The target was D-dopachrome decarboxylase from Neoheterodontei, a relative of the cytokine MIF; the chain shown may be one domain of it. The binder was a nanobody. Its structures and its binding outcomes alike were computed from models of the two chains together, and nothing here was measured.

Target sequence: MPLCFIYTNLKSECFGEDFEENFISCLADTLSKPKDRITVILNAGSRMTYAGEKQDGVLCQIHSIGVFDQERNPDYFHKLCSWLSAETKLEPSRITLQFIDLPAHMVKKGL

Starting nanobody: EVQLVESGGGLVQPGGSLRLSCTASGMILSIFSMGWYRQAPGNQRELAATISSSGIPVYADSVKGRFTISRDKNTVYLQMNSLKPEDTAVYYCHLVEDLGDGNWLNYWGQGTQVTVSS

Structure prediction before any mutation:
Amino acid sequence: MPLCFIYTNLKSECFGEDFEENFISCLADTLSKPKDRITVILNAGSRMTYAGEKQDGVLCQIHSIGVFDQERNPDYFHKLCSWLSAETKLEPSRITLQFIDLPAHMVKKGL
Amino acid sequence: EVQLVESGGGLVQPGGSLRLSCTASGMILSIFSMGWYRQAPGNQRELAATISSSGIPVYADSVKGRFTISRDKNTVYLQMNSLKPEDTAVYYCHLVEDLGDGNWLNYWGQGTQVTVSS
């Protein structure tokens, strides 16, 4: 169950109405996971410093089971950073991706 | 010192084609990706196309199907077909260097002008 947290000081108005659904489609293709198992939470308008400064930035944290490793991660970083750069109009140096690998026993969808 | 040299810009009529090239020189440990960003007057610099070292391309929606990115070692190419006035911009070559320690460096070219006008 991929869970994606996006934190940004960009205002909500910078994001289209379909941003989360479009990013879910990008994540589903990138991670080879079903769309209905992906959650995206957009935290726009956050108070933040990025790289030690009060400039525009995006932090995207992705938690998932069994998809992250040293061989696959570079292509994930490329696809996801490029997609976010296109959508936010931020240069790649303003976008940080963090991957958190989860063991299956650490995650449970409510029954 | 890493340097990026672009060429191939120019003036073209709508529906025309241009081919941009960019060659990276200097000491580069590992190229993670190369690509093109563009900036029209009064706008932010935005992604046009980028390609990873494994050959995976990503395109902005506005150019998808019309632009083709390719790379040969330290040189990246952008084939731009069916050009529109909206494609008028300065095109900047972009390179991401993988330092191998979780850090990456971004390099930018000086830019080459593309103008699509009747």
């Amino acid at each position: 169950m991929p869970l994606c947290f996006i934190y940004t000081n960009l205002k909500s108005e910078c994001f289209g109405e379909d941003f989360e659904e479009n990013f879910i489609s990008c994540l589903a293709d990138t991670l080879s996971k079903p769309k209905d198992r992906i959650t995206v939470i957009l935290n726009a308008g956050s108070r933040m410093t990025y790289a030690g400064e009060k400039q525009d930035g995006v932090l995207c944290q992705i938690h998932s089971i069994g998809v992250f490793d040293q061989e696959r991660n570079p292509d994930y970083f490329h696809k996801l950073c490029s997609w976010l750069s296109a959508e936010t109009k931020l240069e790649p140096s303003r976008i940080t991706l963090q991957f958190i690998d989860l063991p299956a026993h650490m995650v449970k969808k409510g029954l | 010192e890493v340097q990026l040299v672009e060429s191939g810009g120019g003036l073209v009529q709508p529906g025309g084609s241009l081919r941009l090239s960019c060659t990276a020189s200097g000491m580069i440990l590992s190229i993670f990706s190369m690509g093109w960003y563009r900036q029209a007057p009064g706008n932010q610099r935005e992604l046009a196309a980028t390609i990873s070292s494994s050959g995976i391309p990503v395109y902005a929606d506005s150019v998808k199907g019309r632009f083709t990115i390719s790379r040969d070692k330290n040189t990246v190419y952008l084939q731009m077909n069916s050009l529109k006035p909206e494609d008028t911009a300065v095109y900047y070559c972009h390179l991401v260097e993988d330092l191998g320690d979780g850090n990456w460096l971004n390099y930018w070219g000086q830019g080459t002008q593309v103008t699509v006008s009747s």

Residues are numbered sequentially along each chain as shown, not by an antibody scheme. The starting nanobody sat on a target helix running from P74 to E87 and on the loop after it, K89 to S93. In CDR1, F32 lay against the target's P74, F77 and H78. In CDR2, T50, S52 and I56 gathered around H78, while S54 hydrogen-bonded to D75. W104 in CDR3 covered F77. The framework contributed too: Y37 hydrogen-bonded to S85, L47 rested on S82 and A86, and R45 formed a salt bridge with E91. One blemish was D61, which lay near E87, a like charge. This design was the first template, the design each variant was built from and compared with.

The first variant carried F32Y, I56T and L99E. F32 touched P74, F77 and H78; I56 lay on D75, H78 and K79 and hydrogen-bonded to H78 through its backbone; L99, in CDR3, had no steady target contact. The modelled interface deteriorated greatly, and the model could no longer place the binder with confidence. Tyrosine keeps the aromatic ring, so the new negative charge at 99 is a reasonable suspect, but the three edits were not separated. The template stayed.

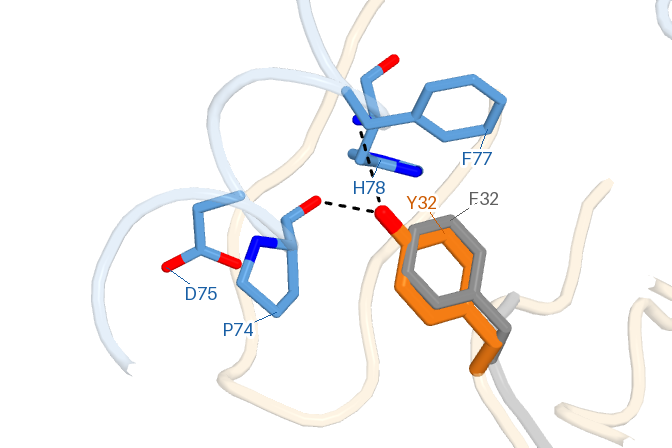
The F32Y edit, with the old side chain in gray, the new one in orange and the target's P74, D75, F77 and H78 in blue. In every panel, a dashed line is a polar contact in that particular model; some don't hold up in repeat predictions, and the text doesn't count them.

Next came S33G, T50K and I51E. S33 and I51 only grazed the target's H78, whereas T50 rested firmly against it. Again the modelled interface became far worse, with no dependable placement to read contacts from. Two of the edits put charges where a small polar and an oily side chain had been, which may have disturbed this close-fitting patch. The template was unchanged.

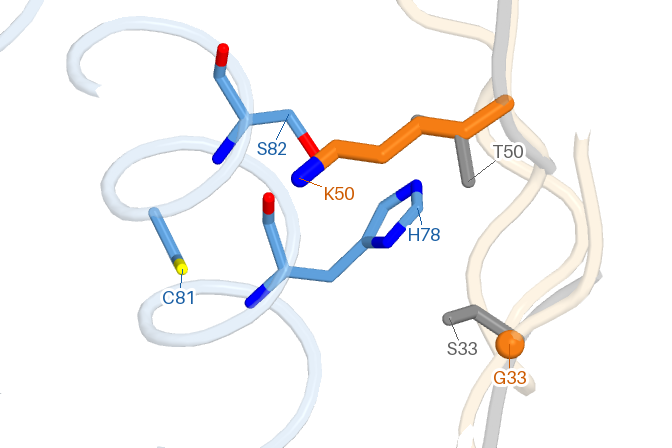
The T50K and S33G edits beside the target's H78, C81 and S82.

The following variant combined F32L, I51L and S54G. F32 covered P74, F77 and H78, I51 made slight contact with H78, and S54 hydrogen-bonded to D75. The result was a severe deterioration of the modelled interface, without a trustworthy pose. Glycine has no side chain to offer D75, so losing that hydrogen bond probably contributed, though the other edits could have mattered as well. The template was kept.

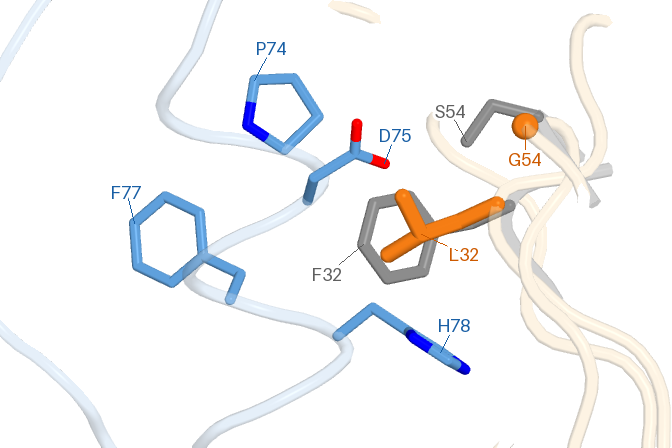
The F32L and S54G edits, with the target's P74, D75, F77 and H78.

S33D, S52F and W104I were then tried together. S33 brushed H78; S52 lay against H78 and hydrogen-bonded to it through its backbone; W104 covered F77. The modelled interface deteriorated sharply, and the binder's position became uncertain. Phenylalanine is much larger than serine, so crowding at 52 is one plausible cause among three edits. The same template went forward.

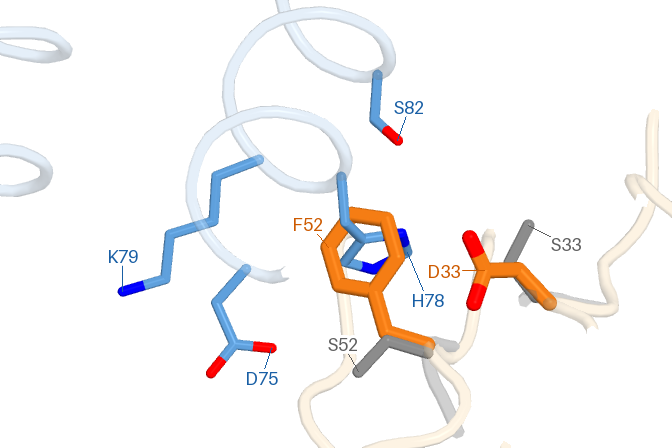
The S52F and S33D edits near the target's D75, H78, K79 and S82.

The next variant held F32Y, S33W and V58A. F32 sat on P74, F77 and H78, S33 had only a light touch on H78, and V58 lay on S82. This time the modelled interface improved greatly. Y32 kept P74 and F77 but let go of H78, while W33 spread over F77, H78 and C81. A58 made only faint contact with H78 and S82. T50 now hydrogen-bonded to H78 and S82, and Q44 to the backbone of K89, although the backbone hydrogen bonds from S52 and I56 to H78 were lost. The broad aromatic surface of W33 probably helped, but no single edit can be given the credit. All three were carried forward as the new template.

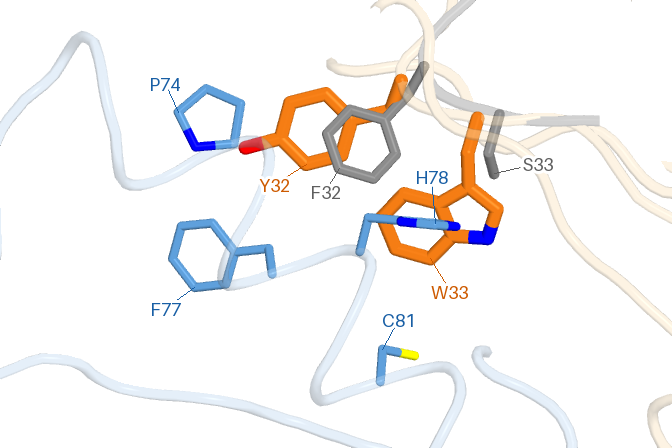
The F32Y and S33W edits against the target's P74, F77, H78 and C81.

From that template, W33S, S52H and A58Q were introduced. W33 covered F77, H78 and C81, S52 rested on H78, and A58 touched H78 and S82 lightly. The modelled interface was far worse, and its pose could not be trusted. Serine cannot replace the surface of tryptophan, a likely part of the loss, though two larger side chains arrived in CDR2 at the same time. The template held.

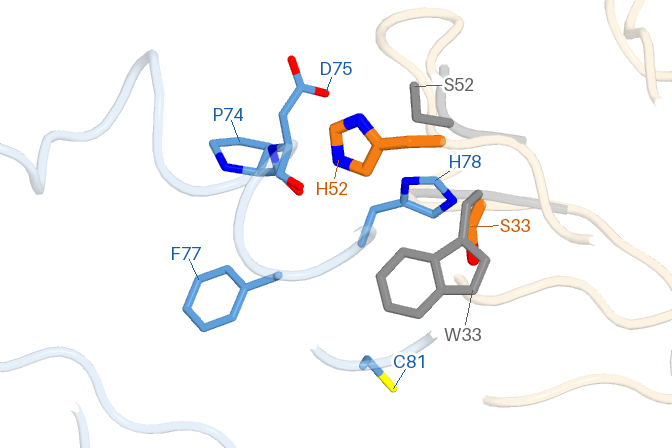
The W33S and S52H edits, with the target's P74, D75, F77, H78 and C81.

T50S, W104P and N106Y followed. T50 hydrogen-bonded to H78 and S82, W104 lay on F77 and C81, and N106 rested on S93. The modelled interface deteriorated greatly, yet here the contacts could still be read. S50 kept both hydrogen bonds, and Y106 reached P92 as well as S93, but P104 had no steady contact. The salt bridge from R45 to E91 and the hydrogen bond from Q44 to K89 also disappeared. Losing the large ring at 104 is the simplest inference. The template did not change.

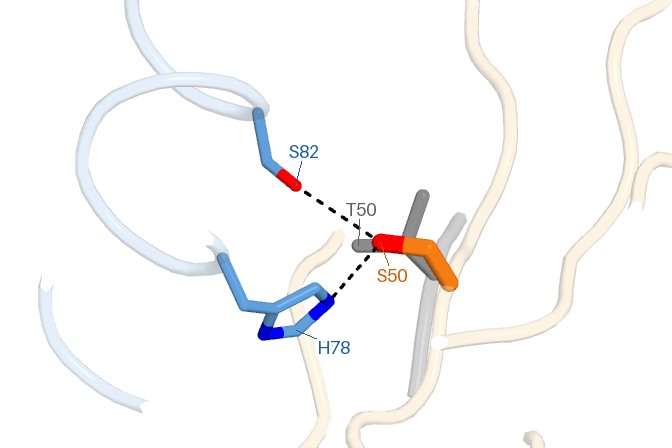
The T50S edit beside the target's H78 and S82.

Another variant brought in Y32E, T50N and S52E. Y32 touched P74 and F77, T50 hydrogen-bonded to H78 and S82, and S52 lay against H78. The prediction was again much poorer, with no reliable placement. A negative charge at 32 suits the oily P74 and F77 badly, which may explain part of the result. The template remained in place.

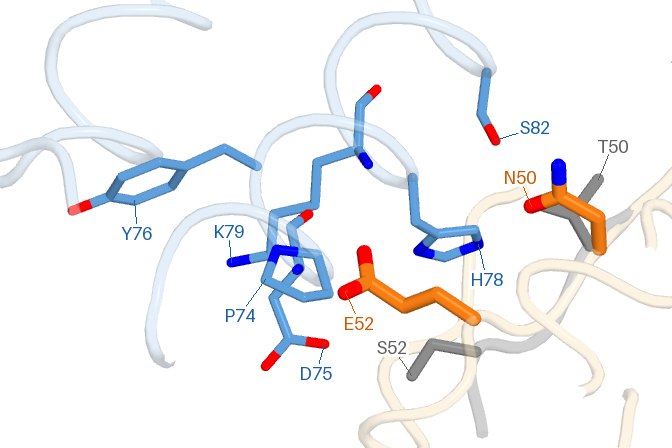
The T50N and S52E edits, with the target's P74, D75, Y76, H78, K79 and S82.

Y32R, S52G and S54W came next. Y32 lay on P74 and F77, S52 on H78, and S54 hydrogen-bonded to D75. The modelled interface deteriorated severely, and the binder could not be confidently positioned. Tryptophan is far bulkier than the serine that had fitted beside D75, so a clash there is possible, but the combination hides which edit did the harm. The template was retained.

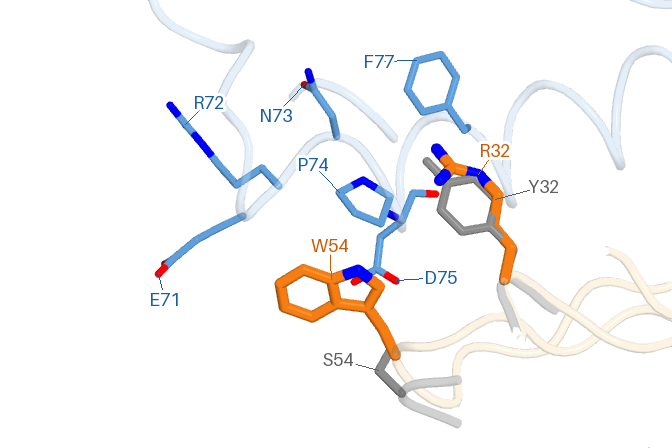
The Y32R and S54W edits near the target's E71, R72, N73, P74, D75 and F77.

The next set was S54G, I56P and N106D. S54 hydrogen-bonded to D75, I56 had slight contact with D75 and H78, and N106 rested on S93. A large deterioration of the modelled interface followed, and no pose was dependable. As with the earlier S54G, the missing hydrogen bond to D75 is a sensible suspect, again in mixed company. The template stood.

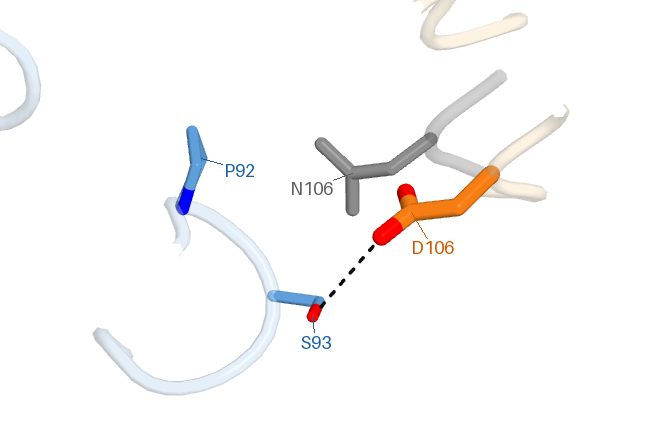
The N106D edit beside the target's P92 and S93.

Then came I51L, S54L and W104M. I51 grazed H78, S54 hydrogen-bonded to D75, and W104 covered F77 and C81. The modelled interface became far worse and its arrangement uncertain. Leucine at 54 cannot hydrogen-bond to D75 through its side chain, a likely cost, though the lost ring at 104 could be another. The template was not replaced.

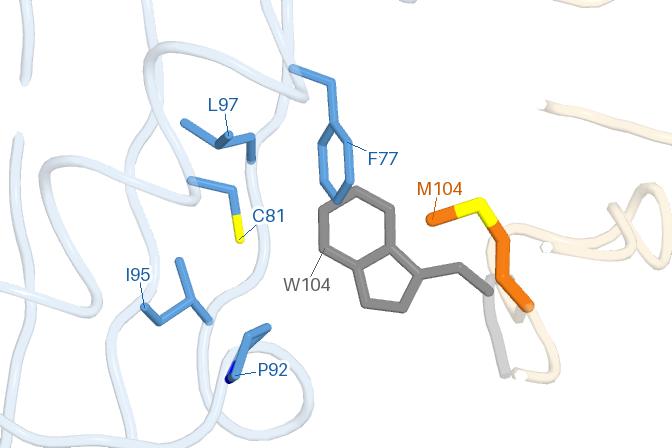
The W104M edit, with the target's F77, C81, P92, I95 and L97.

I56T, N103G and N106T made up the following variant. I56 touched D75 and H78 lightly, N103 had no steady target contact, and N106 rested on S93. The modelled interface held about level. T56 kept a faint contact with H78, and T106 met P92 and S93 only lightly. The Q44 and R45 contacts with K89 and E91 vanished, yet the prediction hardly moved. The edited side chains had carried little contact here, which may be why. With no gain, the template was kept.

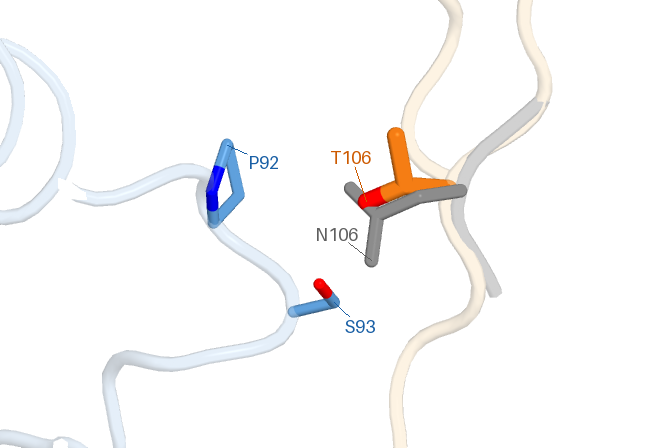
The N106T edit near the target's P92 and S93.

A58T, W104I and N106V were tested next. A58 made light contact with H78 and S82, W104 covered F77 and C81, and N106 rested on S93. The modelled interface deteriorated, plainly but less drastically than in most losing variants. T58 settled on S82, V106 stayed on S93, and I104 touched F77 and P92 but gave up C81. The Q44 and R45 contacts were lost here too, but the previous variant had lost them without penalty. Isoleucine's smaller surface at 104 is therefore a better guess, though not an isolated one. The template stayed.

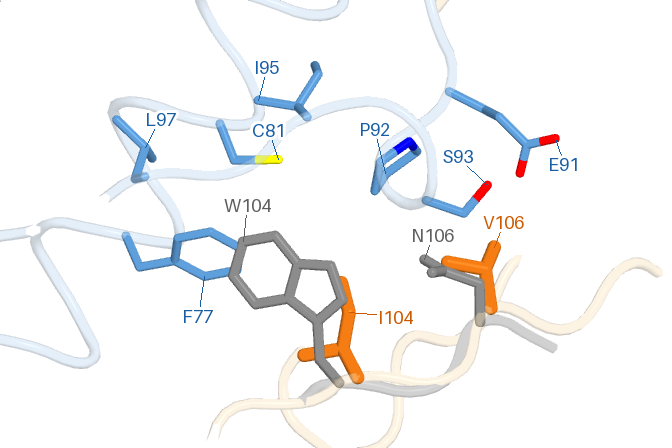
The W104I and N106V edits, with the target's F77, C81, E91, P92, S93, I95 and L97.

W33S, T50L and I56N were then combined. W33 lay across F77, H78 and C81, T50 hydrogen-bonded to H78 and S82, and I56 touched D75 and H78 lightly. The modelled interface was greatly weakened, and no confident arrangement emerged. Leucine's side chain cannot make the hydrogen bonds of T50, and serine gives up the ring at 33; either may have counted. The template was unchanged.

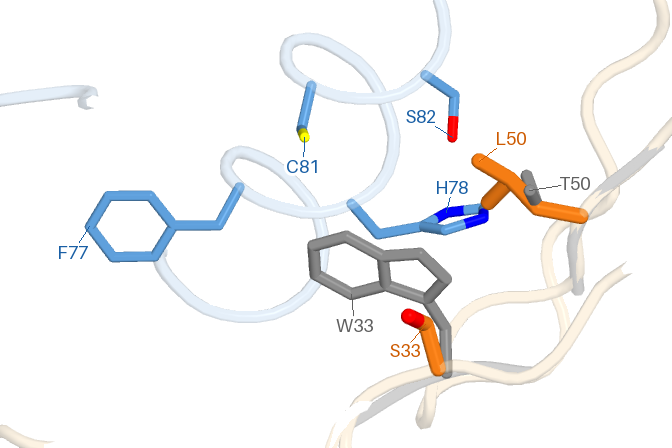
The W33S and T50L edits beside the target's F77, H78, C81 and S82.

The next variant carried Y32I, W33H and H94V. Y32 sat on P74 and F77, W33 on F77, H78 and C81, and H94 on P92. The modelled interface improved, clearly though less dramatically than at the previous gain. I32 lay on F77 and H78, and H33 hydrogen-bonded to H78 while still covering it and C81. V94 had no steady contact. S52 gained a hydrogen bond to D75, and I56 regained its backbone hydrogen bond to H78. Histidine offers both a ring and polar character beside H78, a plausible benefit, but the edits were not tested apart. All three joined A58 in the new template.

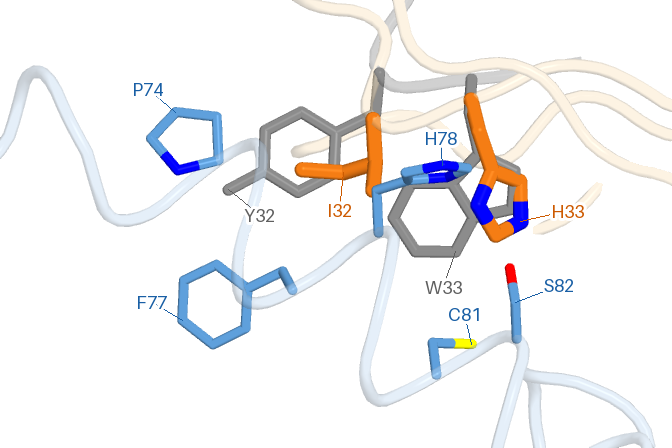
The W33H and Y32I edits, with the target's P74, F77, H78, C81 and S82.

T50A, P57V and N106Y were applied to this template. T50 hydrogen-bonded to S82, P57 touched H78 faintly, and N106 hydrogen-bonded through its side chain to the backbone of S93. The modelled interface deteriorated greatly, leaving no reliable pose. Alanine cannot make the side-chain hydrogen bond of T50, which probably hurt, although the change at 106 may have done so too. The template was kept.

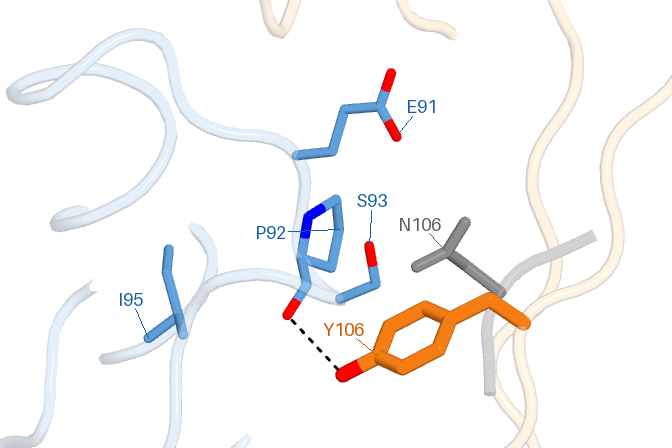
The N106Y edit near the target's E91, P92, S93 and I95.

H33G, I56L and P57M were also tried together. H33 covered H78 and C81 and hydrogen-bonded to H78; I56 lay on D75, H78 and K79, with a backbone hydrogen bond to H78; P57 had slight contact with H78. The modelled interface became much worse, and the placement was lost. Glycine removes everything the ring at 33 had offered, a likely cause that the other two edits prevent us from confirming. The template survived.

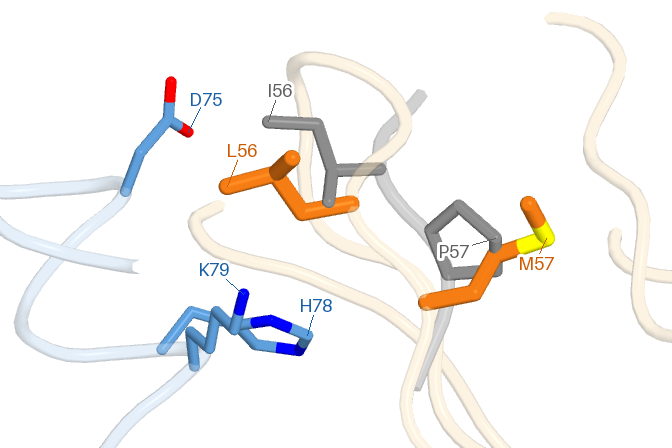
The I56L and P57M edits beside the target's D75, H78 and K79.

The best design overall was therefore the template carrying F32I, S33H, V58A and H94V relative to the start, and its modelled interface was far better than the starting one.

Final nanobody: EVQLVESGGGLVQPGGSLRLSCTASGMILSIIHMGWYRQAPGNQRELAATISSSGIPAYADSVKGRFTISRDKNTVYLQMNSLKPEDTAVYYCVLVEDLGDGNWLNYWGQGTQVTVSS

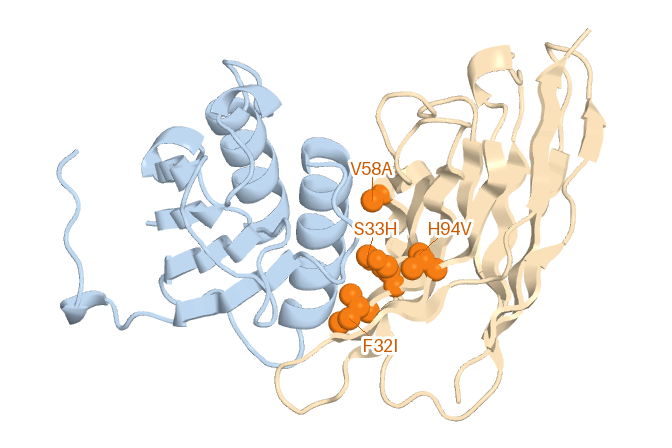
The whole final complex, with the target in pale blue, the nanobody in pale orange and the side chains that differ from the start shown as orange spheres.

The predictions favor a binder that covers the helix around F77 and H78 with oily and aromatic side chains, then fixes its position with small polar ones. Position 32 accepted tyrosine and isoleucine in improving variants, so an uncharged side chain that rests on F77 seems to matter more than a ring; both charged replacements accompanied large losses. At 33, tryptophan and then histidine appeared in the gains, favoring a ring that reaches H78 and C81. Position 104 favors tryptophan, which in the final model also reached I95 and L97; every replacement came with a loss.

In CDR2, small hydroxyl side chains look best at 50, 52 and 54, where they serve S82, H78 and D75. Serine at 50 kept its hydrogen bonds even in a losing variant, so that change may be harmless. Bulk, charge or a missing side chain at these positions always came with a large loss, but always alongside other edits. Positions 56 and 106 are less clear, since threonine at both was tolerated in one combination. In the framework, E46 paired with K89 in the final model, while D61 still lay near E87. No variant tested either one, but basic partners for the target's acidic residues and acidic partners for its lysines are the sensible starting point.